# Side-chain replacements in a minibinder against a MerR-type domain

A histidine, able both to hydrogen-bond and to stack against nonpolar groups, sits amid the largely helical site considered here. It belongs to an HTH merR-type domain-containing protein from Pseudomonadota, the target of a 65-residue minibinder.

Target sequence: MTFTERELVETVGAITLRQLRLWVRRGWVVPAQGENGPVFDEADVARACLVCQLRCDMNVNDDAVPVVLALIDQLHGIRQELKAILGAIGDQPGDIRQRIRSAYRARGAAPE

Starting binder: SSKEKLKNFFKPLFEYTKALLGPSEEIEEAGEEVAEAIEEIDDDDNPSPIIIALLALTIIVFAGL

A model of the two together, with the target as the first chain:
């Protein structure tokens, strides 16, 4: 499902079109580019809501907003990388998985 | 209140997580458990809403791994 700028503003309800355009310019919301301007997916709408809560409800200053957003994004990124690694290990034969498990345990028991 | 700010921030944060990772039973269950825990926070504790929301996100993001 994709949204235009106006549809996003209507959905969020607490922001103006000018505010949304500012956030896109600042990189706080990063939509895809369509033939008739930016297009926003469901993640972009939720992210705009996050920015709205940081700015409007919590009064987080402009220098701190990108730091909070980066922390949120890094948590999701780490999860996705871990899931991919675990999936690749899970796809291996049982003898390979056991060798990996043994190596992992040895690292946990090693000093420094 | 700090509790209300936390609740209002957590809701779109959870929606953002579901949009990025896709919904799953584990993520939905973790989100419900976190929401219940947030309701039990004492308003007199006066916690930092952003820090608590990031800790709550950690719990939800790693659900089911």
């Amino acid at each position: 499902m994709t949204f235009t700028e106006r549809e996003l503003v209507e959905t969020v309800g607490a922001i103006t079109l000018r505010q949304l355009r500012l956030w896109v310019r600042r990189g706080w919301v990063v939509p895809a580019q369509g033939e008739n301007g930016p297009v926003f997916d469901e993640a972009d709408v939720a992210r705009a809501c996050l920015v709205c809560q940081l700015r409007c409800d919590m009064n987080v200053n402009d220098d701190a907003v990108p730091v909070v957003l980066a922390l949120i994004d890094q948590l999701h990124g780490i999860r996705q990388e871990l899931k991919a690694i675990l999936g690749a290990i899970g796809d291996q034969p049982g003898d390979i998985r056991q060798r990996i498990r043994s190596a992992y345990r040895a690292r946990g028991a090693a000093p420094e | 209140s700090s509790k209300e700010k936390l609740k209002n921030f957590f809701k779109p944060l959870f929606e953002y997580t579901k949009a990025l990772l896709g919904p799953s039973e584990e993520i939905e269950e973790a989100g419900e458990e976190v929401a219940e825990a947030i309701e039990e926070i004492d308003d007199d504790d006066n916690p930092s809403p952003i820090i608590i929301a990031l800790l709550a996100l950690t719990i939800i993001v790693f659900a089911g791994l």

The binder's first and third helices faced this histidine, H76, and the surface around it. All structures and binding changes below were computed by a structure prediction model, not measured. Each round made replacements in the binder's baseline, the best design up to that point.

Round 1. F9L/I27P/L57Q altered F9, which rested on target L50, L54 and M58; I27, which grazed target R79; and L57, which lay against target I72, L75 and H76. The modelled interface deteriorated sharply, and the variant could not be placed reliably. A smaller side chain, a helix-breaking proline and a polar group among nonpolar neighbours could each have contributed.

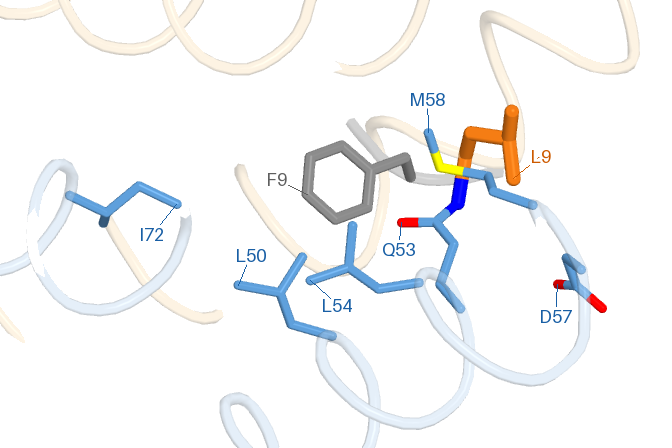
F9L near target L50, L54 and M58, with the old side chain gray, the new one orange and target residues blue. These views use one predicted model apiece and draw its polar contacts as dashes; the text counts only contacts that most of the models share.

Round 2. K5E/L57M changed the lysine touching target M58 and the leucine touching target I72, L75 and H76. The variant was a far poorer predicted binder. Both new residues kept those contacts, but E5 lay near target D57. Repulsion between the acids was a plausible cause, although the flexible methionine may also have fitted less well.

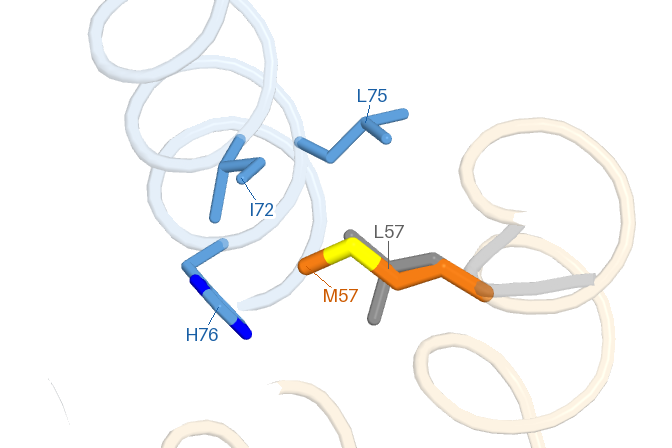
L57M beside target I72, L75 and H76.

Round 3. T17Y replaced a threonine that both touched and hydrogen-bonded to target H76. It came out far behind in the prediction, with no dependable binding pose. The tyrosine ring was probably too large for this close approach.

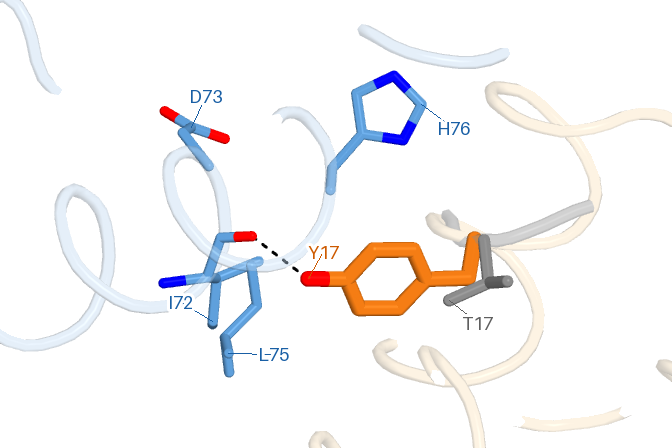
T17Y with target I72, D73, L75 and H76.

Round 4. F9W/L21Y enlarged F9, over target L50, L54 and M58, and L21, against target H76, R79 and Q80. The modelled interaction became much weaker, and the binder's position was uncertain. Either ring might have crowded the interface.

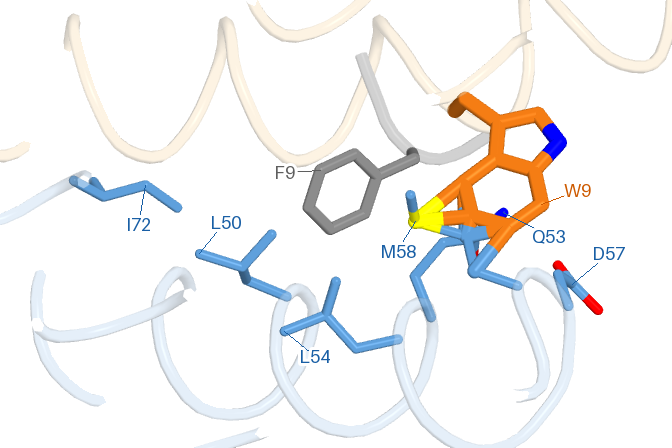
F9W near target L50, L54 and M58.

Round 5. In P12M/L54H/F62L, the original proline met target C49 and L50, the leucine target L71 and I72, and the phenylalanine target I78, R79 and L82. The combination was expected to reduce affinity greatly. M12 additionally reached target Q53, but H54 made no lasting contact and L62 only brushed target R79. Lost nonpolar packing along the third helix probably outweighed any gain.

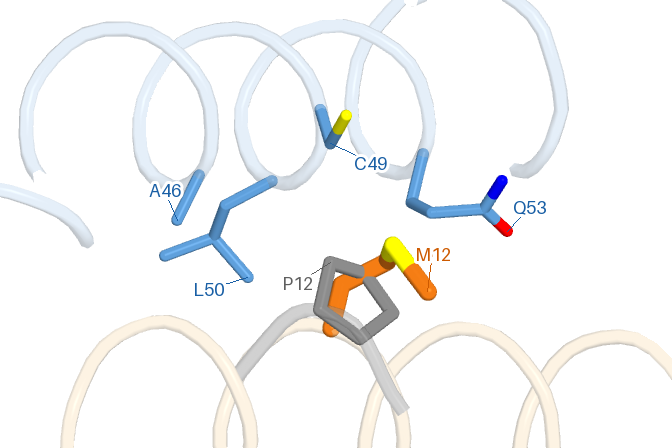
P12M with target A46, C49, L50 and Q53.

Round 6. L55K put a charge on the third helix, at a leucine with no persistent target contact. The modelled interface deteriorated badly. The lysine also stayed clear of the target, yet binder I50 lost target L54 and V68, and binder L57 lost target H76. L55 may have supported the binder's own fold, holding these neighbours in place.

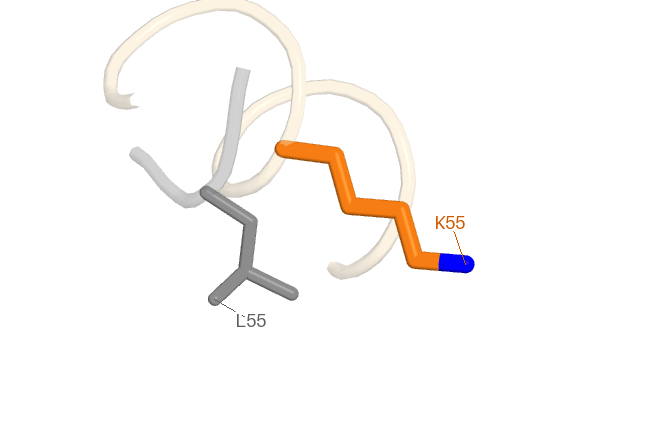
L55K, with no target residue near enough to be drawn.

Round 7. K5L/P12F introduced larger nonpolar surfaces at K5, beside target M58, and P12, beside target C49 and L50. The variant was a poorer predicted binder. L5 added a contact with target D57 and F12 one with target Q53, while binder F62 lost target R79. Covering polar residues with nonpolar groups perhaps offered little, and a positive charge near the aspartate had gone.

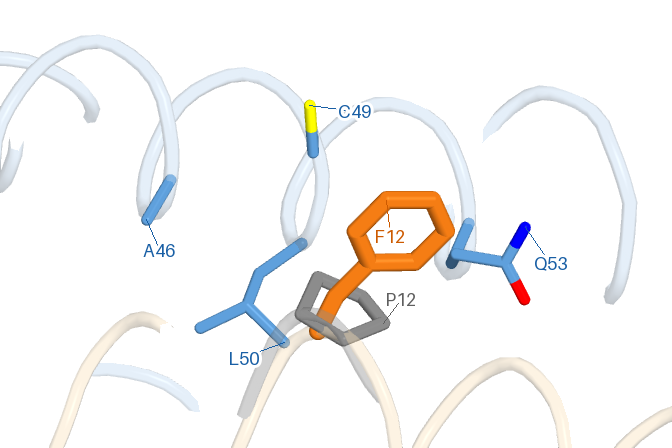
P12F with target A46, C49, L50 and Q53.

Round 8. T17S/L21Y removed a methyl group from the threonine bonded to target H76 and enlarged the leucine lying against target H76, R79 and Q80. The pair fell far behind in the prediction and yielded no trustworthy pose. L21Y, shared with round 4, was a suspect, but was never tested alone.

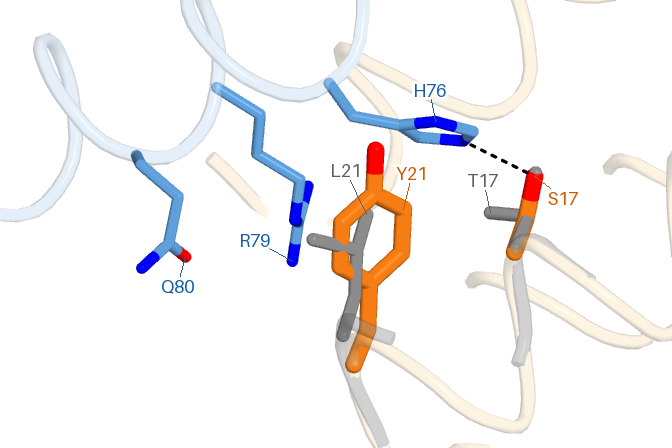
L21Y and T17S near target H76, R79 and Q80.

Round 9. L13A shortened a side chain seated on target L50 and I72. The modelled interaction weakened greatly. Alanine scarcely reached L50 and lost I72, while contacts shifted along the binder's third helix. The leucine had apparently filled a central nonpolar space.

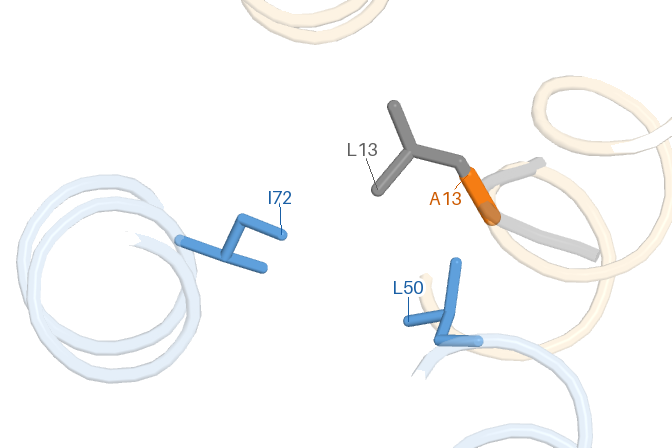
L13A facing target L50 and I72.

Round 10. L20I exchanged a leucine touching target H76 for its isomer. The modelled interface improved, and this variant became the baseline. I20 still touched H76. Elsewhere, binder I27 and the A63 backbone engaged target R79 and binder V61 met target L75, while binder L57 lost H76 and F62 lost R79. Branching nearer the backbone may have let the helices settle more favorably.

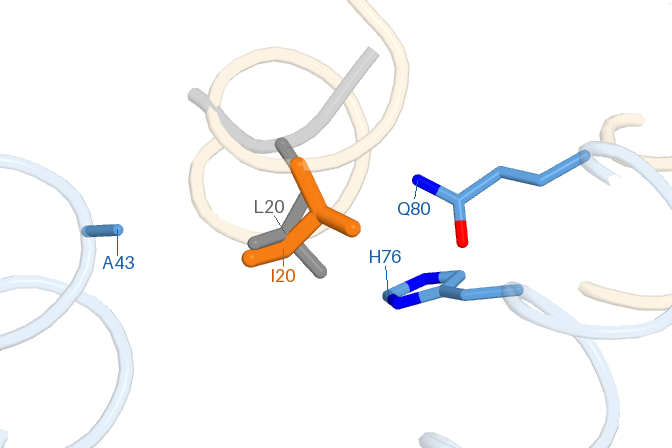
L20I with target A43, H76 and Q80.

Round 11. Y16T removed a ring that contacted target A43, A46, R47, L50, I72 and H76, along with hydrogen bonds to target R47 and D73. It was expected to reduce affinity severely, and no reliable pose emerged. Threonine was presumably too short either to fill the space or to reach the polar partners.

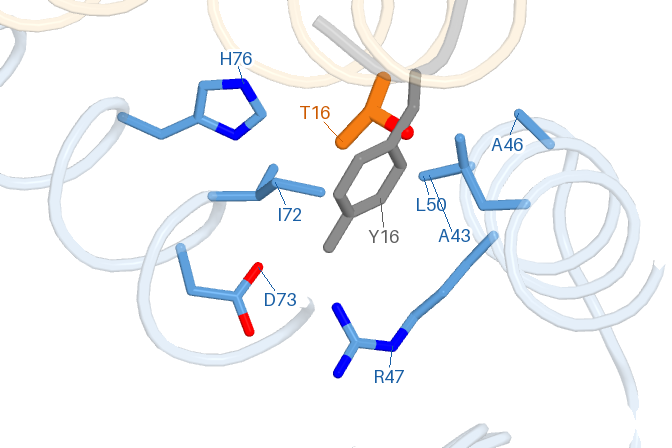
Y16T, overlaid on the earlier design's pose, with target A43, A46, R47, L50, I72, D73 and H76.

Round 12. E4R/F10M changed two first-helix residues that lacked stable target contacts. The variant came out ahead in the prediction, and both replacements joined the baseline. R4 formed a salt bridge with target D57, whereas M10 stayed off the target. Binder L54 regained target L71, although the contacts gained in round 10 disappeared. The charge pairing was the likeliest explanation, but a contribution from M10 could not be excluded.

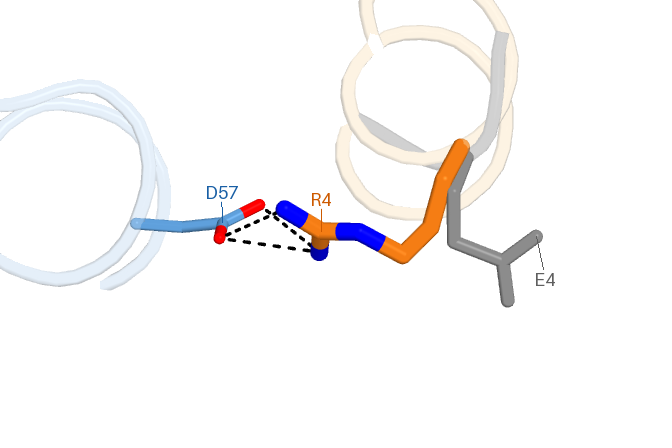
E4R beside target D57.

Round 13. I20V trimmed the isoleucine adjoining target H76. Predicted binding was about the same, so the baseline kept isoleucine. Valine preserved the contact, and binder I27 and A63 again engaged target R79. The extra carbon seemed dispensable.

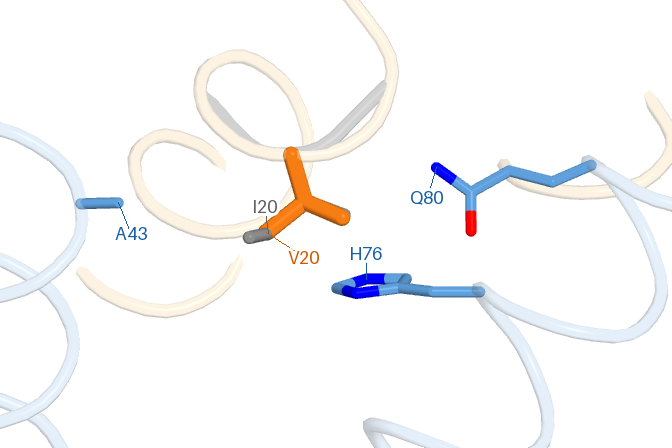
I20V with target A43, H76 and Q80.

Round 14. T17N offered an amide in place of the threonine that nestled against and hydrogen-bonded to target H76. The result was a much poorer predicted binder. Asparagine kept the hydrogen bond but not the packing, and binder L21 lost target Q80. Together with rounds 3 and 8, this suggested that threonine's compact, branched shape mattered as well as its polarity.

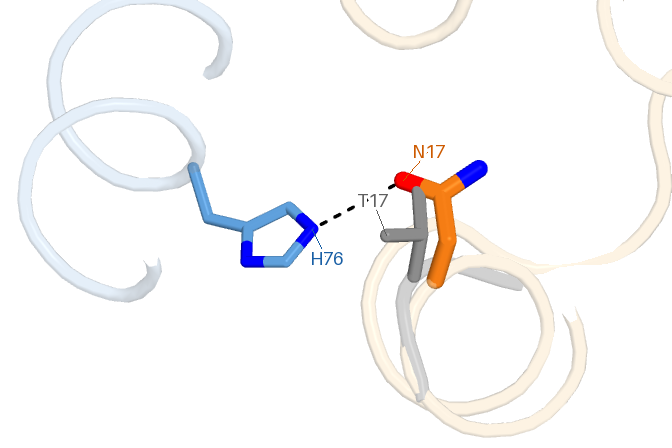
T17N beside target H76.

Round 15. V61E placed an acid where valine touched target R79 and hydrogen-bonded to it through the backbone. The modelled interface deteriorated markedly. E61 kept these interactions, reached target L75 and hydrogen-bonded to target H76, but formed no salt bridge with R79; binder F62 lost target I78. The cost of partly burying a charge probably exceeded the value of the added contacts.

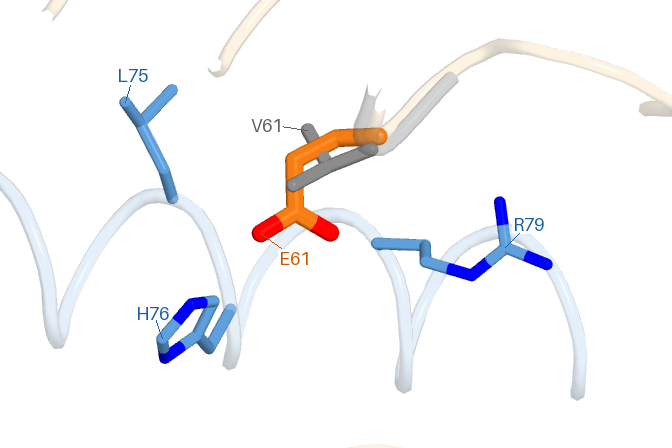
E61 replacing valine in V61E, with target L75, H76 and R79.

Round 16. L57M/L65A altered L57, then against target I72 and L75, and loop residue L65, against target L82 and K83. The modelled interaction became far weaker. M57 also reached target H76, but A65 only skimmed target R79, L82 and L86, and binder I50 and L54 lost contacts. Either the truncation or the methionine, also present in round 2, could have loosened the third helix's fit.

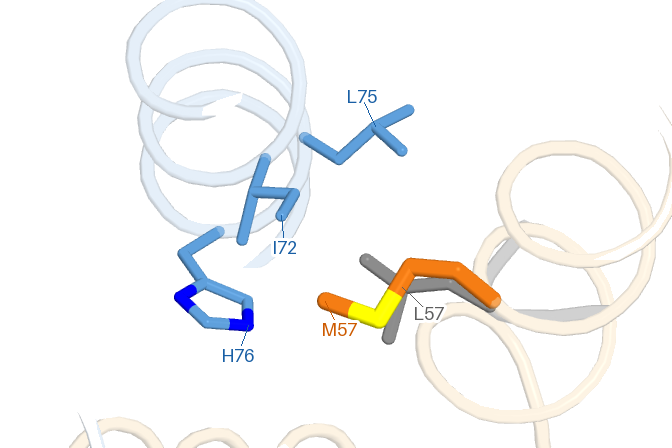
L57M beside target I72, L75 and H76.

Round 17. I20V/D45A/P47F combined the trimming beside target H76 with replacements at two loop residues that made no sustained target contact. The combination was expected to enhance affinity and became the baseline. V20 kept H76 and the R79 contacts of round 13 returned, while A45 and F47 remained off the target. Since I20V alone had been neutral, the loop replacements probably contributed, though the contacts did not explain how.

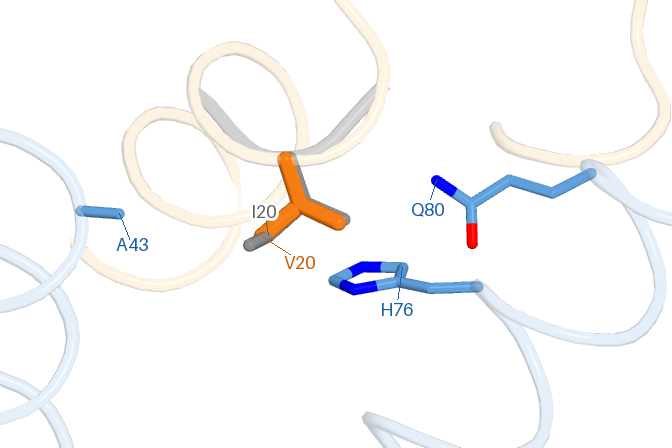
I20V with target A43, H76 and Q80.

The round 17 design was the best overall. It carried E4R/F10M/L20V/D45A/P47F relative to the start and was a far better predicted binder, with a confidently modelled interface.

Final binder: SSKRKLKNFMKPLFEYTKAVLGPSEEIEEAGEEVAEAIEEIDDDANFSPIIIALLALTIIVFAGL

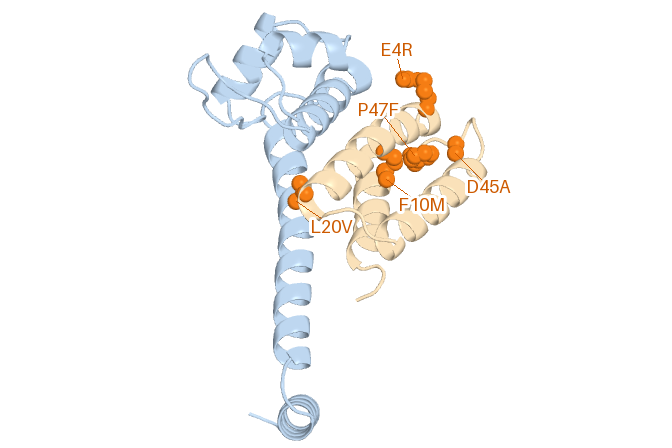
The final complex, with the target pale blue, the binder pale orange and side chains differing from the start as orange spheres.

Against this target, the predictions favored a close-fitting nonpolar surface with a few well-placed polar groups. On the binder's first helix, that meant tyrosine at 16 to reach target R47 and D73, leucine at 13 over target L50 and I72, threonine at 17 against target H76, and isoleucine or valine at 20. Positive charge at 4 and 5 appeared to suit the region around target D57. Binder F9, P12 and L21, with I50, L54, L57, V61, F62 and L65 along and beyond the third helix, completed the nonpolar face, although most were varied only in combinations.

The predictions disfavored shrinking binder residues 13 or 16, replacing T17, and putting charge at 55 or 61. With less certainty, they also argued against an acid near target D57 and larger rings at 9 or 21. Extra contacts alone did not ensure a better modelled interface, and residues that never touched the target could still matter.